Substitutions in a nanobody designed against a Toprim domain-containing protein

The target was a Toprim domain-containing protein from unclassified Candidatus Bathyarchaeota.

Target sequence: MSETRKRDALERLKLLLSEVERSVDLVLVEGPRDVEALRYLGYAGEVATCNRFCVNDAELAETISSENERVLVLTDFDEEGSELNTRFSELLEHMGVTVEKAFRGEVARLMAALEVYVVEALDNVSESLSDVY

Starting nanobody, numbered sequentially along the chain: QVQLQESGGGLVQAGGSLRLSCTASGRTSDIDETGWFRQAPGKDREFVAAISSDGSKTDNAGSVKGRFTISRDNAKNTVYLQMNSLKPEDTAVYYCAAIVPDVGSSRVFENYWGQGTQVTVSS

All structures and effects described here were computed predictions, and none was confirmed by experiment.

The first step, R107G/F109L in CDR3, ranked worse than the starting nanobody. Glycine kept a backbone hydrogen bond with target T49 but lost the arginine's salt bridges to E46 and E67 and its packing against L26 and A48. Leucine preserved the phenylalanine's contacts with target T49, N51 and R52. The cost could not be assigned to either substitution alone.

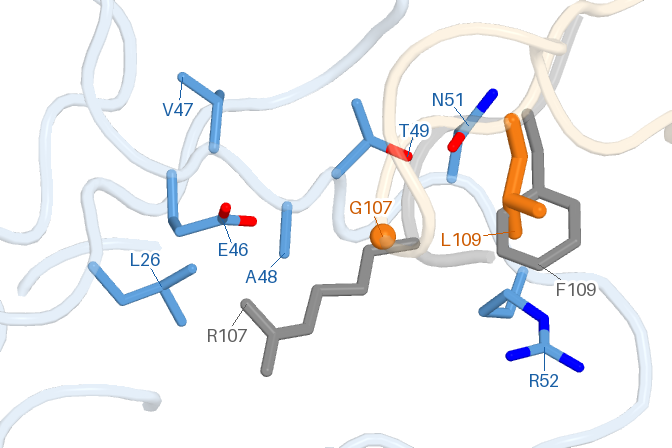
R107G/F109L, with old side chains in gray, new ones in orange and target residues, including E46, T49 and R52, in blue. Only one of the repeated predictions is pictured each time, with dashes for its possible hydrogen bonds; some don't hold up in repeat predictions, and the text doesn't count them.

G35M/A97W/F109L, spanning CDR1 and CDR3, was predicted to be very harmful. The nanobody adopted a different pose, with its L109 against target G105 and R109. Binder G35 and A97 had both lain beside target F53, so enlarging them together may have left too little room for that ring.

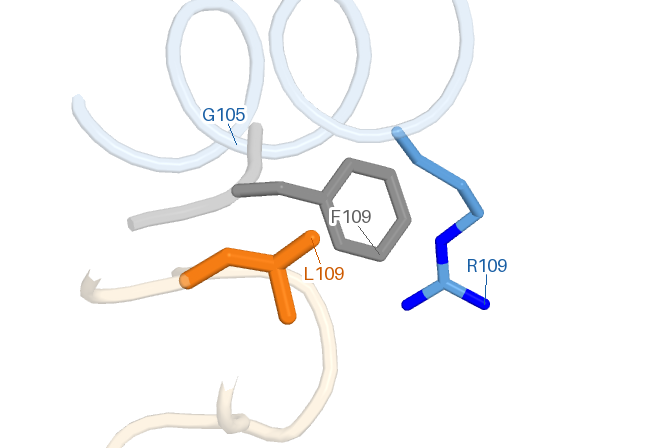
F109L near target G105 and R109, with the old binder laid onto the new pose.

T34V in CDR1 was predicted to be harmless but brought no gain and was not kept. Threonine and the similarly sized valine both only grazed target F53.

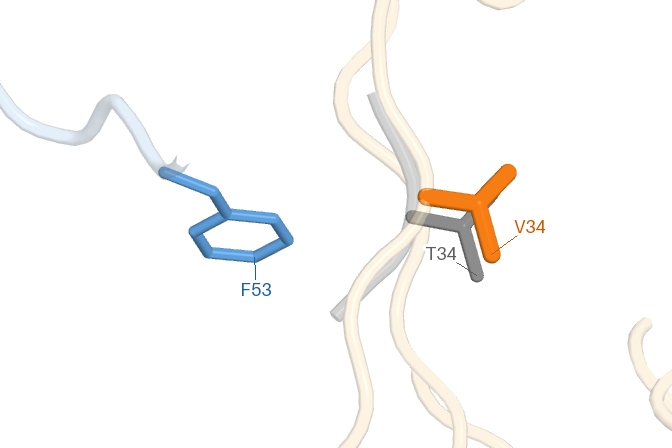
T34V beside target F53.

With T34M/R107N/F109D, the design ranked far worse. The variant could not be placed reliably on the target, so no contacts were available to explain the result.

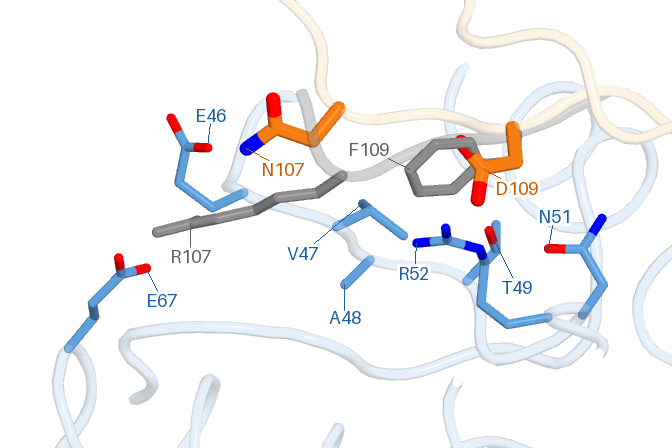
R107N/F109D laid onto the earlier pose, near target E46, T49, R52 and E67.

D59N/V108I was predicted to bind more tightly and became the parent sequence. In CDR2, asparagine formed a hydrogen bond to the backbone of target F53, which aspartate had scarcely reached, plausibly because an amide can donate such a bond. In CDR3, isoleucine retained the valine's packing against target V35 but not against P32 or T49. Neither substitution was tested separately.

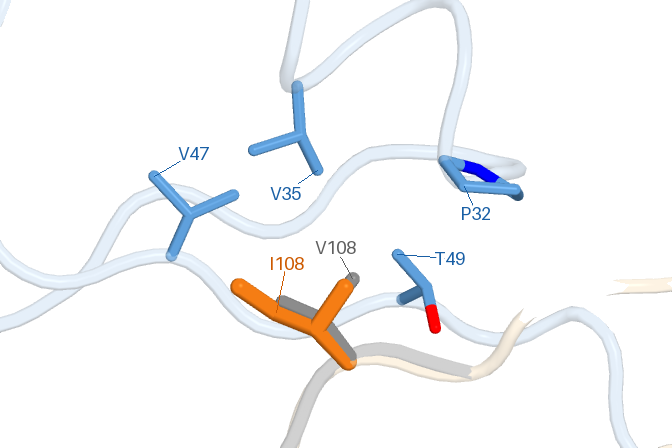
V108I among target P32, V35, V47 and T49.

K57Y/N59S/R107N ranked worse than this new parent sequence. In CDR2, tyrosine traded a salt bridge with target E59 for packing against C54, and serine lost the hydrogen bond to target F53. Binder N107 held on to target A48 and T49 but lacked the arginine's other contacts. Any of these changes could have contributed.

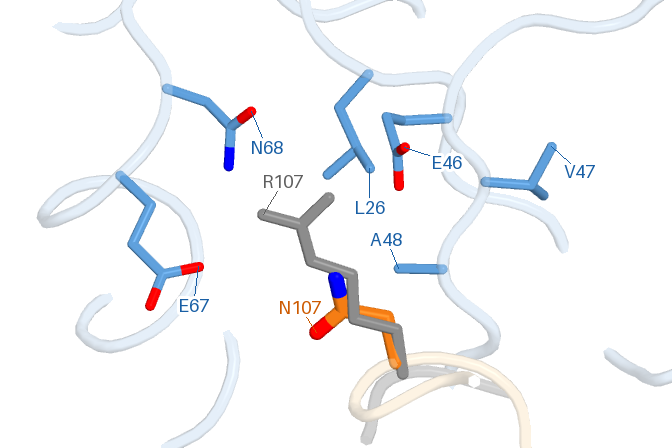
R107N near target L26, E46, A48 and E67.

Much weaker binding was predicted for K57R/R107V. Binder R57 maintained the salt bridge with target E59 and hydrogen-bonded to the backbone of C54, while binder V107 retained only the contacts with target A48 and T49. A side chain branched close to the backbone may fit position 107 poorly, although a cost from K57R could not be excluded.

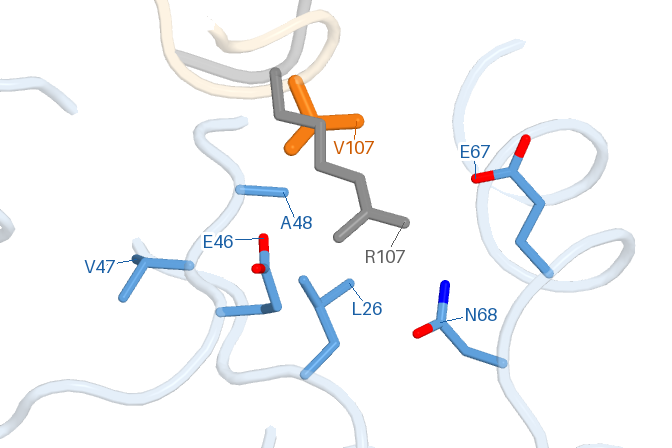
R107V near target L26, E46, A48 and E67.

The next step, E33F/T34I/E110Y, ranked far worse and yielded no dependable pose. In the parent sequence, E33 of CDR1 formed a salt bridge with target R52 and hydrogen bonds to the backbone of F53 and C54. A phenylalanine side chain can supply neither, which offered a plausible explanation, though the other two substitutions may have shared the blame.

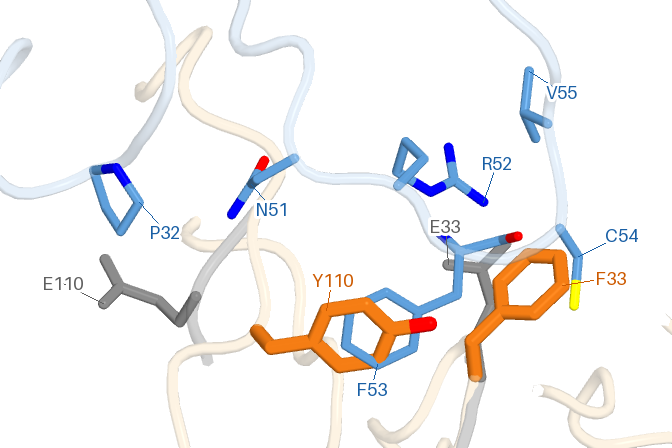
E33F/E110Y laid onto the earlier pose, near target P32, R52, F53 and C54.

S106R in CDR3 left the ranking essentially unchanged and was not retained. Serine had made no consistent contact, and arginine only brushed target E67, forming no salt bridge despite the opposite charges.

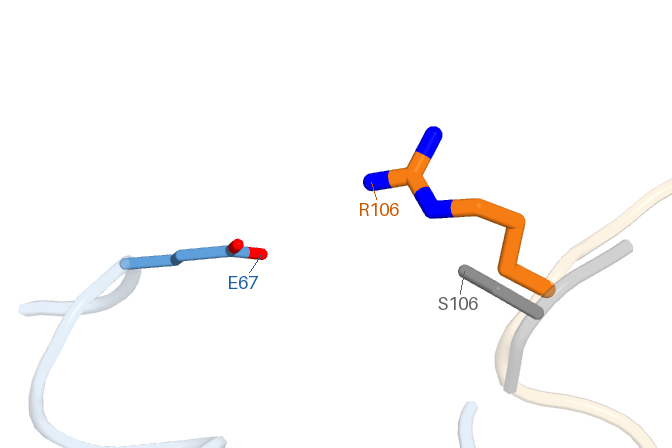
S106R beside target E67.

R107S was predicted to be harmless, and the parent sequence stayed as it was. Serine gave up the salt bridges with target E46 and E67 and the packing against L26, kept the contacts with A48 and T49, and added a hydrogen bond to the backbone of V47. The salt bridges therefore appeared replaceable, and their loss alone was an insufficient explanation for the earlier results involving this position.

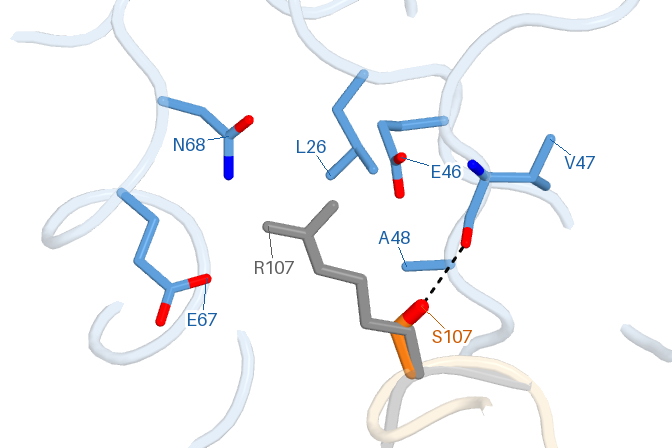
R107S near target E46, V47, A48 and E67.

R107Y ranked better and was carried forward. Tyrosine preserved the packing against target L26 and A48 and the backbone pairing with T49, reached I64, and replaced the salt bridges with hydrogen bonds to E67 and N68. An aromatic ring with a polar tip probably suited this patch, where nonpolar side chains lay next to hydrogen-bonding partners.

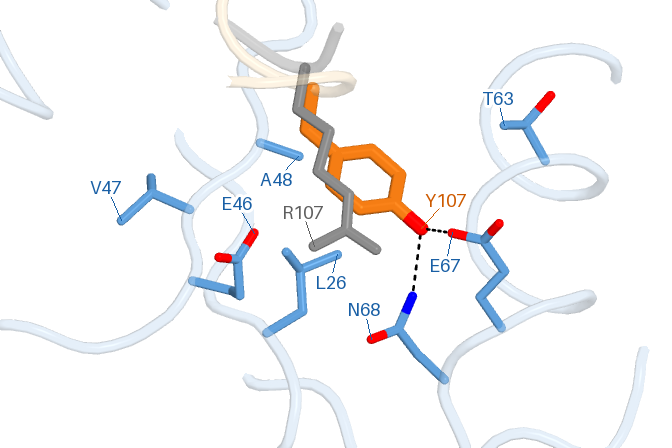
R107Y near target L26, A48, E67 and N68.

F109Y ranked about level with the updated parent sequence and was set aside. Tyrosine added a hydrogen bond to target R52 while keeping the packing against it and the backbone bonds to T49 and N51. The new bond may merely have replaced interactions with water.

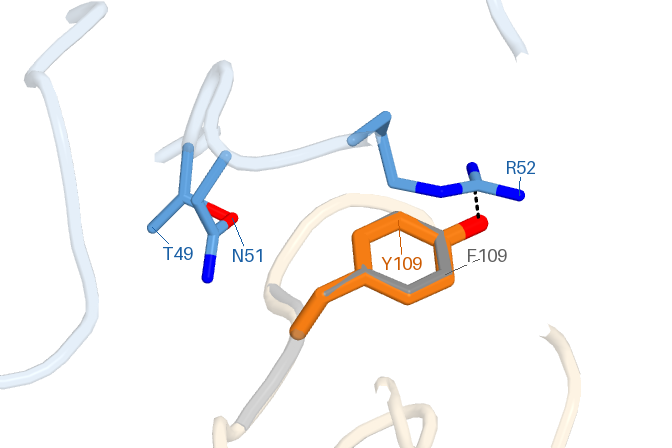
F109Y beside target T49, N51 and R52.

For G35L in CDR1, the predicted effect was neutral, and glycine was retained. Leucine packed against target F53, which glycine had hardly touched, while binder F47 and S52 gained contacts with target F53 and C54, respectively. However, binder A97 and I99 lost contact with target F53, and binder K57 lost a hydrogen bond to the target C54 backbone. Gains and losses apparently cancelled.

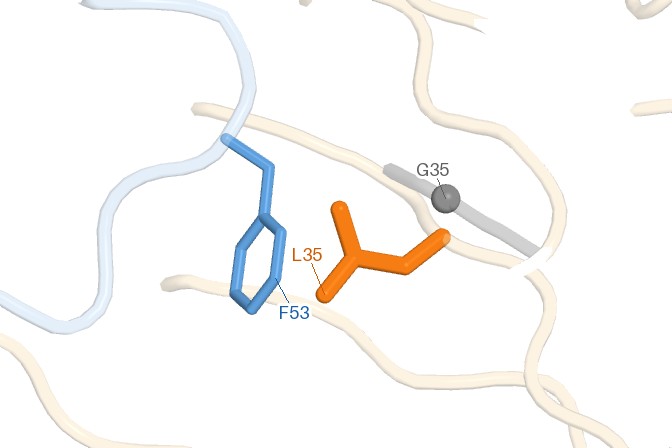
G35L beside target F53.

E33L/S52T was predicted to be very harmful, and no reliable pose emerged. Binder S52 in CDR2 had only skimmed target C54, whereas leucine could not reproduce the salt bridge and hydrogen bonds of binder E33. This again suggested a need for the glutamate, although it was never replaced on its own.

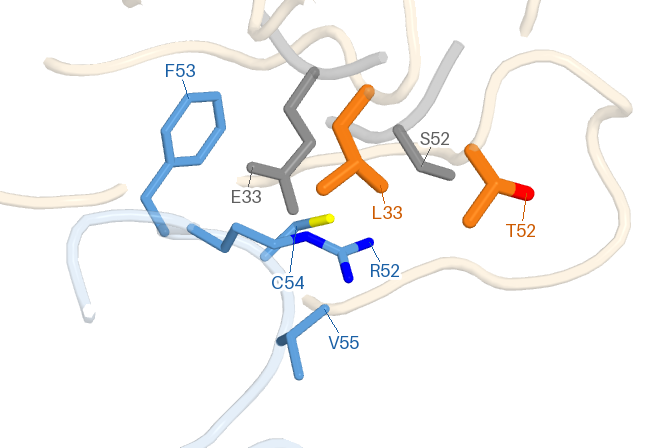
E33L/S52T near target R52, F53, C54 and V55.

I99L/D102E/N111D, all in CDR3, was predicted to be helpful and became the parent sequence. Where isoleucine had touched only target F53, leucine also packed against N51 and R52. Aspartate exchanged the asparagine's hydrogen bond to target N51 for a salt bridge with target R33. Binder position 102 made no stable contact before or after. Broader packing and the new charge pair were thus the likelier contributors, but neither was isolated.

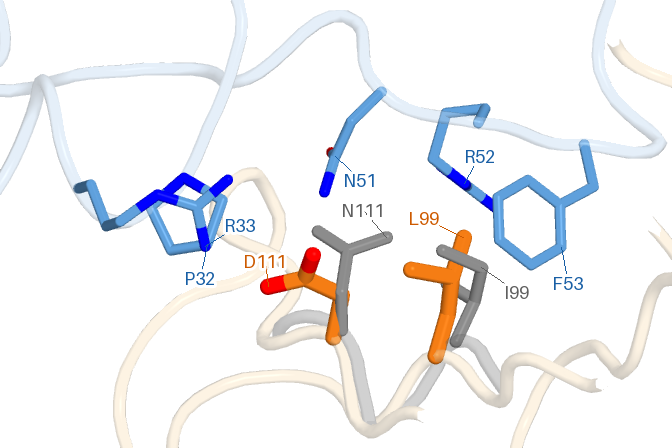
I99L/N111D near target R33, N51, R52 and F53.

E110Q in CDR3 made no appreciable difference to the ranking and was not adopted. Glutamine still packed against target P32 and removed a negative charge close to target E36, suggesting that this repulsion had cost little.

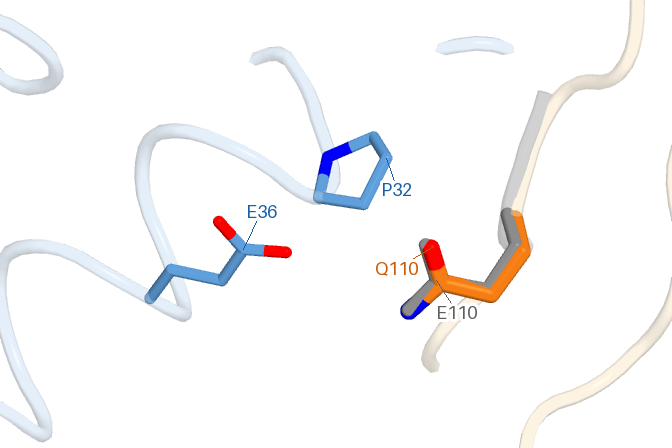
E110Q beside target P32 and E36.

K57W/L99S was predicted to bind much more weakly. Tryptophan rested against target N56, losing the lysine's salt bridge with E59 and its contacts with C54, and serine touched only target F53. Binder D111 gained packing against target F53 but lost its salt bridge with R33, and binder F109 lost its backbone bond to target N51. The disruption thus extended beyond the two substitutions, whose separate effects remained unknown.

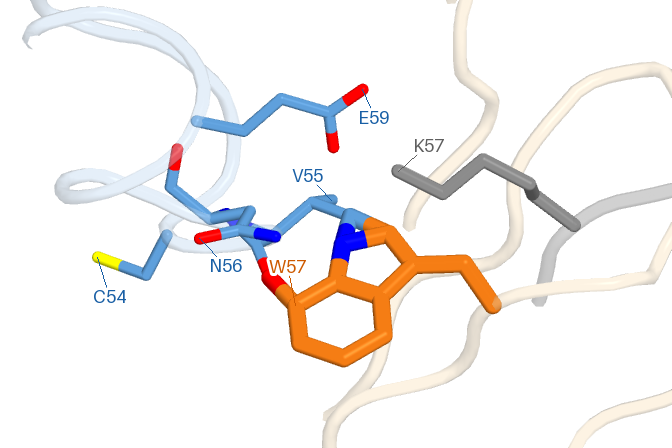
K57W near target C54, V55, N56 and E59.

The best design carried D59N/I99L/D102E/R107Y/V108I/N111D. It ranked far better than the starting nanobody, and its interface was predicted with confidence.

Final sequence: QVQLQESGGGLVQAGGSLRLSCTASGRTSDIDETGWFRQAPGKDREFVAAISSDGSKTNNAGSVKGRFTISRDNAKNTVYLQMNSLKPEDTAVYYCAALVPEVGSSYIFEDYWGQGTQVTVSS

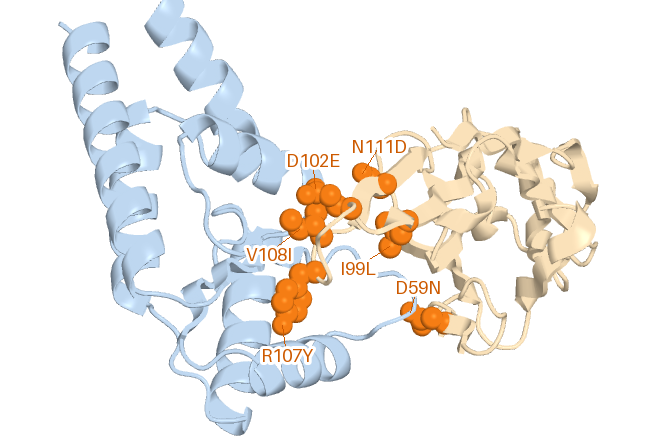
The final complex, with the target in pale blue, the binder in pale orange and side chains that differ from the start as orange spheres.

Overall, the predictions favored a binder that surrounded the target loop from N51 to C54. Binder F37, A50, A97 and L99 provided nonpolar packing around target F53, and the acidic binder residues D32 and E33 paired with target R52. Binder E33, K57 and N59 hydrogen-bonded to the loop's backbone, with the positive K57 also pairing with target E59. In CDR3, the preferred design combined backbone bonds from positions 107 and 109 to target T49 with tyrosine at 107, an aliphatic residue at 108, phenylalanine or tyrosine at 109, and aspartate at 111 facing target R33. Among the retained substitutions, only R107Y was predicted to help in a step of its own.

The predictions disfavored combinations that made binder position 33 nonpolar, enlarged 35 and 97 together, replaced K57, shortened L99, or removed the aromatic ring at 109. Glycine, asparagine and valine at 107 also appeared only in worse-ranked combinations, although serine alone was tolerated. Adding a positive charge at 106 or removing the negative one at 110 offered no predicted benefit.